The starting design was an antibody Fv that sat against a helix and the neighbouring strands of its target, an IrrE N-terminal-like domain-containing protein from Peptococcus. All structures were computed, and every statement about binding is a prediction from a modeled interface, not a measurement.

Target: MYDAAAQQAISLARKLKNKYGDAESICIAKDIHILFTALSRGVTGLHVHTHRMHTIAIQKSLDPYLTRFILGHELGHYFMDKARNKLYIDPYISKNNYIERRADIFSAALILPEKIPEGFADYTSAQLARYYGVPTWTVDLIYKSYFF

Starting design: VH: QVQLQQSDAELVKPGASVKISCKASGYDFTGKAMHWVKQKPEQGLEWIGYIAPRSGSTKYNEKFKGKATLTADKSSSTAYMQLNSLTSEDSAVYFCKMGLFGYWGQGTTLTVSS VL: DIVMTQSQKFMSTSLGNRVSVTCKASQNIDYDLAWFQQKPGQSPKTLIYSAGSRYSGVPDRFTGSGSGTDFTLTINNVQSEDLAEYFCQQYYSNVLTFGGGTKLEIK

Predicted starting complex, target first:
């Protein structure tokens, strides 16, 4: 159940990336406004929908790699949580904010190449995570067959 | 009060270049892509491309690659389109447009004299 | 490229009537369809996005419908200020394309 939802998030992210490009390109393709502004303490990003447009607000002055990851995370919510997409979500899987973890997986799948490039053959998952600016556990999950 | 103010009409000779400006006000210029569209009476509307002002990233319709170059100046909230190697086929009205569904500029008429 | 076809180039109607402007996509574009109005001598103005969502300030007599390949803009209770050309635009692909336009005449 949990692995199936993760695989659906990965597949969707890769489909969107192949069709539109990176997270910024996807926002442009869907007319999603990106707003960099001061947000409440501890908030790095959020998605706002009015009755005529979607806005992803991101905390200003963040590191560019973190910014890219947060943008992909909020796009994950846009595609998987708001539109009542066809992804199956078992309500009894994980109490650690399952929806948030799924959005992280989506973002990492947008950022990470589908296959590990030859130049990274000797990299650990932690080294790849640092290079791409994504959480290590997402690298472990997305490239599970390579590392495990 | 979103406003896109384009530069004045241009009359130019074949082979020249022109740079059309689009000054944005009333919204966060870096938050949406600026699109450019060509309109000819008999040929309708054609999408030229966009620029994302924050990153400088561009996307072009293949028909306009090499013809159009899109740039943006964040400090002046102004987008630019340069058209090169002009011919009579480039005579048209050119619009900038905020995002996919946003406001359109007033248009800039380009006449390439033959 | 996705070809957008508006089969009726011209339409004529009377004040108060209902008219429907059609737009057909050469392939499935889901709901990624916008409608624009261009009055004589003016720049285009957005009416509808996502096939059926009205843009800010657009009167509710303008409605959009359809999905996939067949889309319709319906103008109820046509007013004299509706004299314009109407264009559809798809944004399903990363290359935006427009329909050829439909000129609406009143009378």
């Amino acid at each position: 159940m949990y692995d199936a939802a993760a695989q659906q998030a990965i597949s969707l992210a890769r489909k969107l990336k192949n069709k539109y490009g990176d997270a910024e390109s996807i926002c442009i393709a869907k007319d999603i406004h990106i707003l960099f502004t001061a947000l409440s303490r501890g908030v790095t990003g959020l998605h706002v929908h009015t009755h005529r447009m979607h806005t992803i607000a991101i905390q200003k002055s963040l590191d560019p790699y973190l910014t890219r990851f947060i943008l992909g995370h909020e796009l994950g919510h846009y595609f998987m949580d708001k539109a009542r997409n066809k992804l199956y979500i078992d309500p009894y899987i994980s109490k650690n904010n399952y929806i948030e973890r799924r959005a992280d997986i989506f973002s990492a799948a947008l950022i990470l190449p589908e296959k590990i490039p030859e130049g990274f053959a000797d990299y650990t998952s932690a080294q790849l995570a640092r290079y791409y600016g994504v959480p290590t556990w997402t690298v472990d999950l997305i490239y599970k067959s390579y590392f495990f | 009060q979103v406003q896109l103010q384009q530069s004045d009409a241009e009359l130019v000779k074949p082979g020249a270049s022109v740079k059309i400006s689009c000054k944005a006000s009333g919204y966060d210029f870096t938050g949406k892509a600026m699109h450019w569209v060509k309109q000819k009476p008999e040929q309708g509307l054609e999408w030229i491309g966009y620029i994302a002002p924050r990153s400088g990233s561009t996307k072009y319709n293949e028909k306009f690659k090499g013809k159009a170059t899109l740039t943006a100046d964040k400090s002046s909230s102004t987008a630019y389109m340069q058209l090169n190697s002009l011919t009579s086929e480039d005579s048209a009205v050119y619009f900038c447009k905020m995002g996919l569904f946003g406001y359109w500029g007033q248009g800039t008429t380009l006449t390439v004299s033959s | 490229d996705i070809v957008m076809t508006q089969s009726q180039k011209f339409m004529s109607t009377s004040l108060g009537n209902r008219v429907s402007v059609t737009c057909k996509a050469s392939q499935n574009i889901d709901y990624d369809l916008a409608w624009f109005q261009q009055k004589p001598g003016q720049s285009p103005k957005t009416l509808i996005y996502s096939a059926g969502s009205r843009y800010s300030g657009v009167p509710d007599r303008f409605t959009g419908s359809g999905s996939g390949t067949d889309f319709t803009l319906t103008i109820n209770n046509v007013q004299s200020e509706d004299l314009a050309e109407y264009f559809c635009q798809q944004y399903y692909s990363n290359v935006l394309t427009f329909g050829g336009g439909t000129k609406l005449e009143i009378k």

HC and LC mark residues of the antibody's heavy and light chains, and numbering is sequential along each chain.

HC A33 and HC Y50 rested on target I28 in the helix, and HC S55 hydrogen-bonded to target E24. Target D31, in the following loop, formed a salt bridge with HC K32 and lay against HC L100 and HC F101. Along the strand, HC G31 paired backbones with target I34, and HC R54 lay against target F36. LC Y92 engaged target K19 and Y20, LC D32 formed a salt bridge with target K30, and LC Y49 and LC S56 held target R52. Each candidate was made from, and compared with, the best design so far, called the template.

## Candidate 1: HC S57D and LC N94L

HC S57D with LC N94L gave a poorer predicted binder and was not kept. In the template, HC S57 had only grazed target E24, and LC N94 target K19. The candidate could not be placed reliably, so its contacts were unknown. An aspartate near target E24 may have been repelled, but the edits were not tested separately.

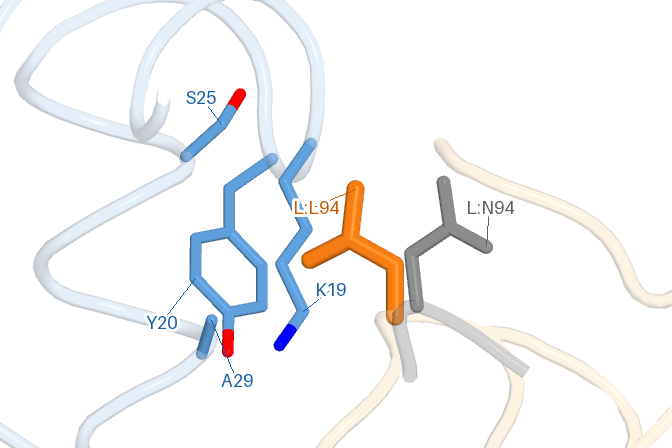
LC N94L is laid onto the template's pose near target K19, Y20, S25 and A29, with the old side chain gray, the new one orange and target residues blue. Dashes in these pictures mark polar contacts in a single prediction; the text counts only contacts that most of the models share.

## Candidate 2: HC K32N

HC K32N, in CDR-H1, was predicted to improve binding and entered the template. The lysine had formed a salt bridge with target D31 and leaned on target H33, whereas the asparagine made only slight contact with either. The hydrogen bond from LC S56 to target R52 also disappeared. These losses did not explain the gain.

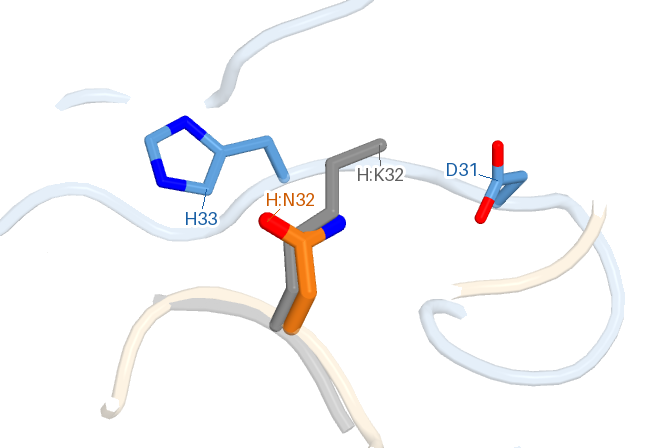
HC K32N is shown with target D31 and H33.

## Candidate 3: HC S57K and HC L100I

With HC S57K and HC L100I, predicted binding was improved, and both edits were carried forward. In CDR-H2, the serine had scarcely reached target E24, but the lysine formed a salt bridge with target D22 and a hydrogen bond to target S25. In CDR-H3, isoleucine kept leucine's packing and backbone hydrogen bond with target D31 and also reached target A29. HC F101 gained a backbone hydrogen bond to target D31.

A positive charge plausibly suited this acidic patch, consistent with the predicted loss when candidate 1 put aspartate there, although neither edit was isolated.

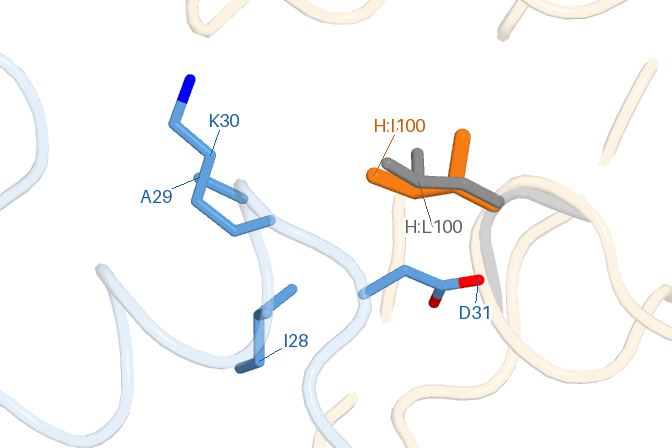
HC L100I is shown with target I28, A29, K30 and D31.

## Candidate 4: HC Y50W and LC N94P

The candidate carrying HC Y50W and LC N94P was a better predicted binder and became the template. Tryptophan covered target I28, as tyrosine had. In CDR-L3, LC N94 had by now been hydrogen-bonding to the backbone of target K19 and resting on target Y20; proline gave up that bond and packed against both residues. HC K57 lost its hydrogen bond to target S25. Better nonpolar contact from either new ring may have outweighed the lost bonds.

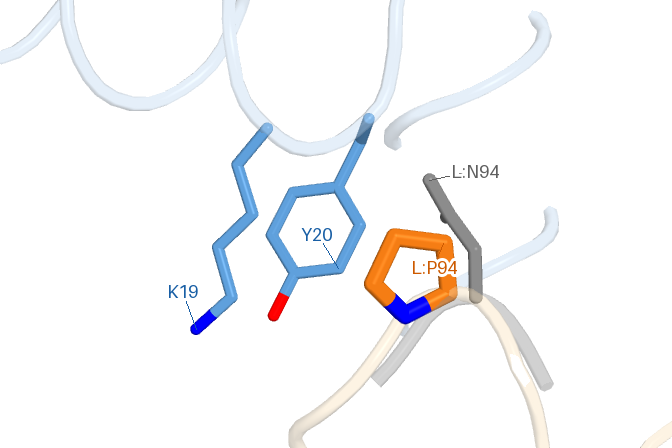
LC N94P is shown with target K19 and Y20.

## Candidate 5: HC G31V and LC Y92D

HC G31V and LC Y92D together brought a predicted gain, and both were retained. Valine preserved the backbone pairing with target I34 and added packing on target H33, which glycine had no side chain to supply. Aspartate kept the backbone hydrogen bonds to target K19 and Y20 and replaced tyrosine's packing on that lysine with a salt bridge. HC N32 also gained hydrogen bonds to target D31 and H33 and settled against the histidine. The closer CDR-H1 fit, the new charge pair or both could have been responsible.

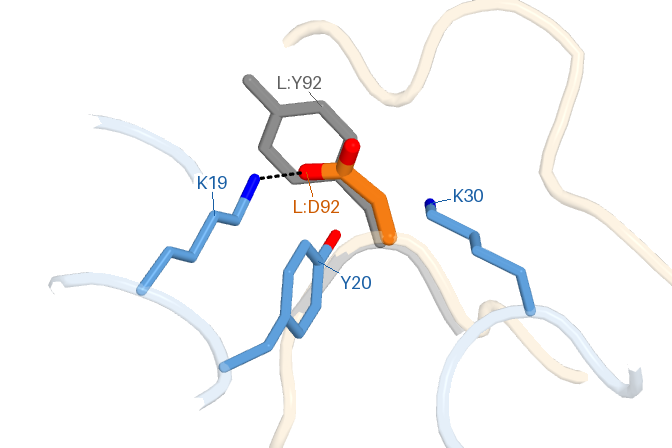
LC Y92D is shown with target K19, Y20 and K30.

## Candidate 6: HC W50G

HC W50G was predicted to impair binding severely and was discarded. The tryptophan had lain across target S25 and I28, and without it no dependable bound arrangement emerged. This single edit suggested that a large side chain against the helix was a main support of the interface, though glycine may also have loosened the antibody's own structure.

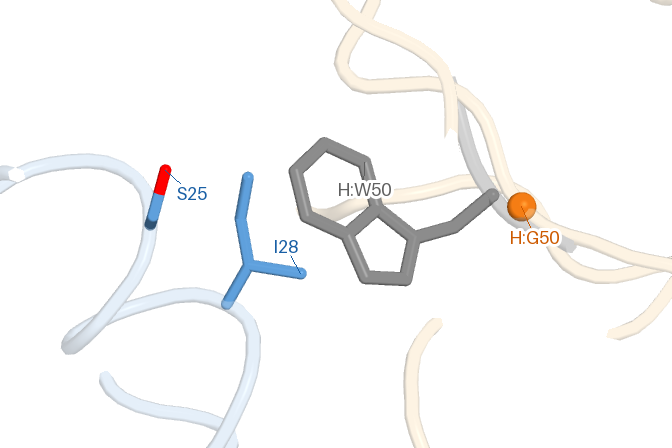
HC W50G is shown with target S25 and I28.

## Candidate 7: HC I100Y

HC I100Y caused a large predicted loss, and the template stood. Tyrosine still lay against target D31 but lacked isoleucine's backbone hydrogen bond to it and its packing on target A29. The backbone bond from HC F101 to target D31 was lost too. Since leucine and isoleucine had both allowed backbone bonding at HC position 100, the ring was probably too bulky for CDR-H3 to sit closely.

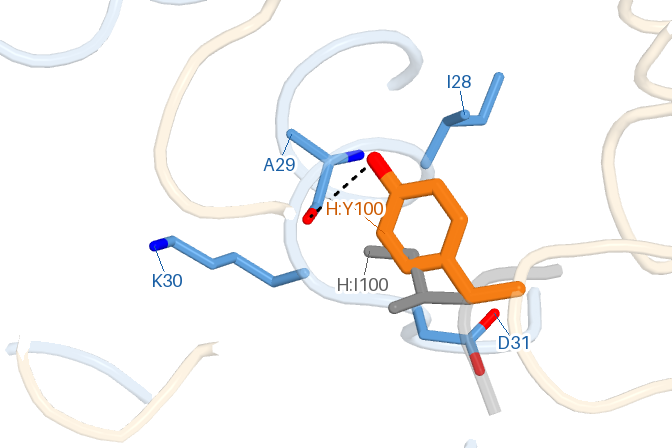
HC I100Y is shown with target I28, A29, K30 and D31.

## Candidate 8: HC V31L and LC P94I

The pair HC V31L and LC P94I was expected to hurt binding and was not adopted. Leucine kept valine's contacts and extended to target L35, while isoleucine, like proline, packed against target K19 and Y20. LC S56 gained packing on target R52, but HC F101 lost its backbone hydrogen bond to target D31. The larger side chains may have shifted CDR-H3, at a cost that the added packing did not repay.

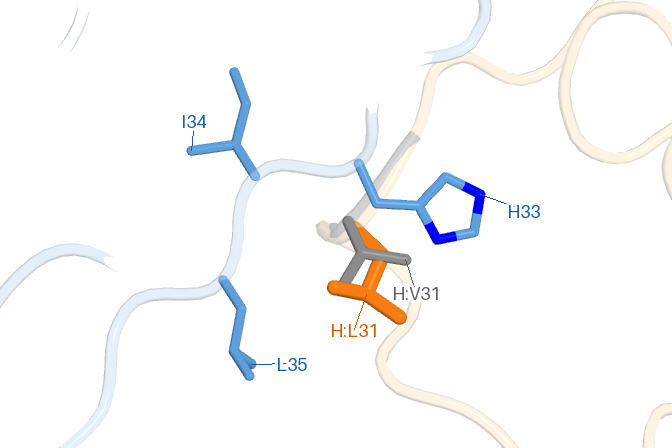
HC V31L is shown with target H33, I34 and L35.

## Candidate 9: LC Y55F

After LC Y55F, in CDR-L2, predicted binding was essentially unchanged, and the template kept tyrosine. That residue had made no consistent target contact, and phenylalanine only brushed target R52, against which LC S56 now packed. The hydroxyl appeared to matter little at this edge of the interface.

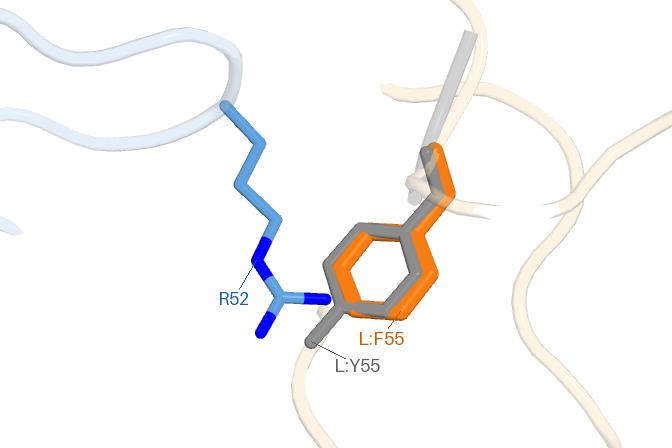
LC Y55F is shown with target R52.

## Candidate 10: HC G99D and LC Y49G

Combining HC G99D with LC Y49G produced a much poorer predicted binder, which was set aside. HC G99 had lightly touched target D31. The aspartate hydrogen-bonded to target H33 but pressed its negative charge against target D31. In the framework, LC Y49 had packed on target R52 and hydrogen-bonded to its backbone, and glycine did neither. HC I100 lost its packing on target A29, while HC R54 gained a salt bridge with target E24. Charge repulsion and the missing tyrosine were both plausible causes.

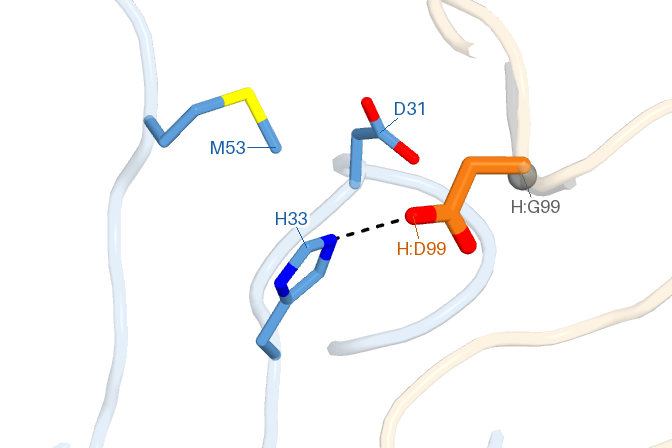
HC G99D is shown with target D31, H33 and M53.

## Candidate 11: HC A33N and LC D92E

With HC A33N and LC D92E, predicted binding was sharply reduced, and neither edit was kept. The alanine had rested on target I28, and the aspartate had made backbone hydrogen bonds to target K19 and Y20 and a salt bridge with the lysine. The candidate's placement was too uncertain to assign contacts. A larger, polar residue may have fitted poorly against target I28, or glutamate's extra length may have disturbed the charge pair.

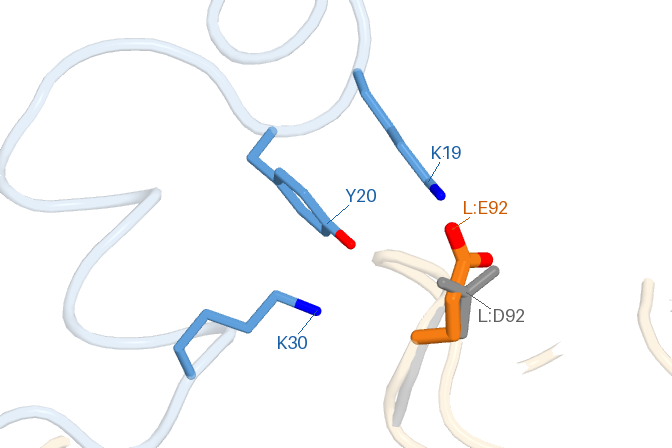
LC D92E is laid onto the template's pose near target K19, Y20 and K30.

## Candidate 12: HC D28N

HC D28N left predicted binding about the same, so the template was retained. Both side chains only skimmed target L35, suggesting that the charge at this CDR-H1 position contributed little.

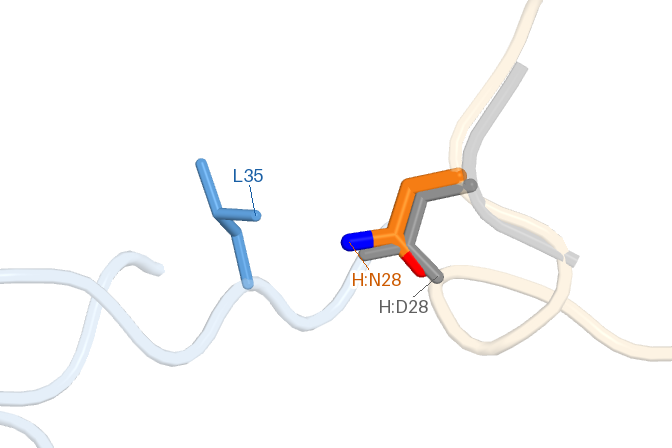
HC D28N is shown with target L35.

## Candidate 13: HC A33T and HC F101W

Together, HC A33T and HC F101W were expected to hurt binding greatly and were dropped. In the template, the alanine met target I28, and the phenylalanine packed against target D31 and made a backbone hydrogen bond to it. No trustworthy pose was obtained for the candidate. Both edits enlarged residues already touching the target, so crowding at either was a possible explanation.

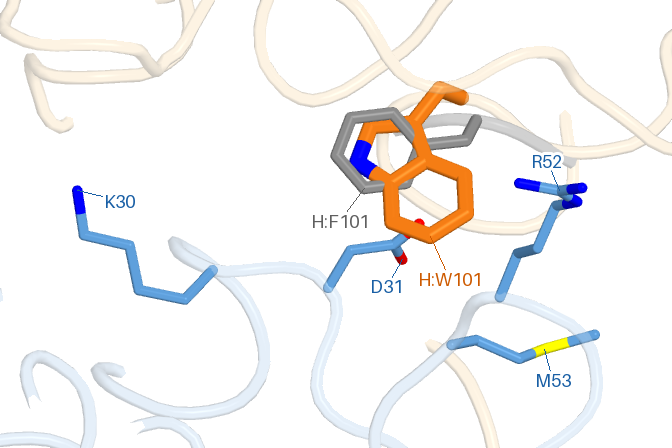
HC F101W is laid onto the template's pose near target K30, D31, R52 and M53.

## Candidate 14: HC V31G and LC P94G

HC V31G with LC P94G led to a predicted loss and did not replace the template. HC G31 still paired with the backbone of target I34 but lacked valine's packing on target H33, and HC N32 lost its hydrogen bonds to target D31 and H33. Where proline had packed against target K19 and Y20, LC G94 hardly reached the tyrosine. The CDR-H1 changes reversed those of candidate 5, suggesting that valine helped position HC N32.

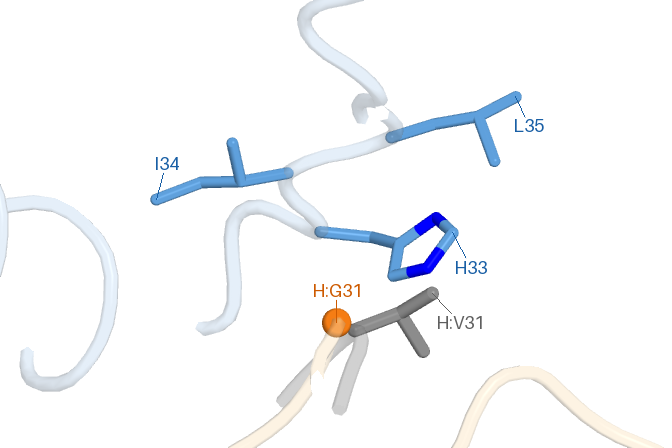
HC V31G is shown with target H33, I34 and L35.

## The final design and the target's preferences

The best design was candidate 5, carrying HC G31V, K32N, Y50W, S57K and L100I, with LC Y92D and N94P. It was a far better predicted binder than the starting design, and its interface was modeled with confidence.

Final design: VH: QVQLQQSDAELVKPGASVKISCKASGYDFTVNAMHWVKQKPEQGLEWIGWIAPRSGKTKYNEKFKGKATLTADKSSSTAYMQLNSLTSEDSAVYFCKMGIFGYWGQGTTLTVSS VL: DIVMTQSQKFMSTSLGNRVSVTCKASQNIDYDLAWFQQKPGQSPKTLIYSAGSRYSGVPDRFTGSGSGTDFTLTINNVQSEDLAEYFCQQYDSPVLTFGGGTKLEIK

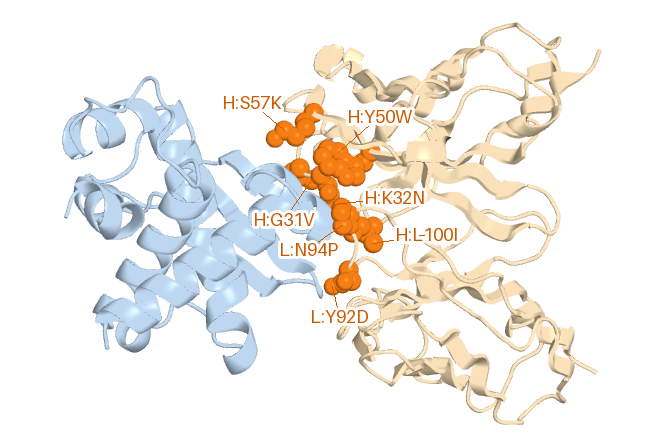
The final complex is shown with the target pale blue, the antibody pale orange and side chains that differ from the start as orange spheres.

On the target helix, the predictions favored a large aromatic at HC 50, covering target S25 and I28, beside a small alanine at HC 33. Around target D31, they favored an aliphatic residue at HC 100 and phenylalanine at HC 101, with their backbone hydrogen bonds intact, and neutral asparagine over lysine at HC 32. Compact nonpolar side chains suited HC 31, against target H33, and LC 94, against target K19 and Y20. Complementary charges surrounded this core: HC K57 with target D22 and E24, LC D92 with target K19, and the unedited LC D32 with target K30. LC Y49 supplied an aromatic face for target R52.

The clearest changes to avoid were removing the side chain at HC 50 and placing tyrosine at HC 100. On the weaker evidence of paired edits, the predictions also favored keeping acids away from HC 57 and HC 99, not enlarging HC 33, HC 101 or LC D92, retaining LC Y49, and avoiding both glycine and bulkier replacements for HC V31 and LC P94.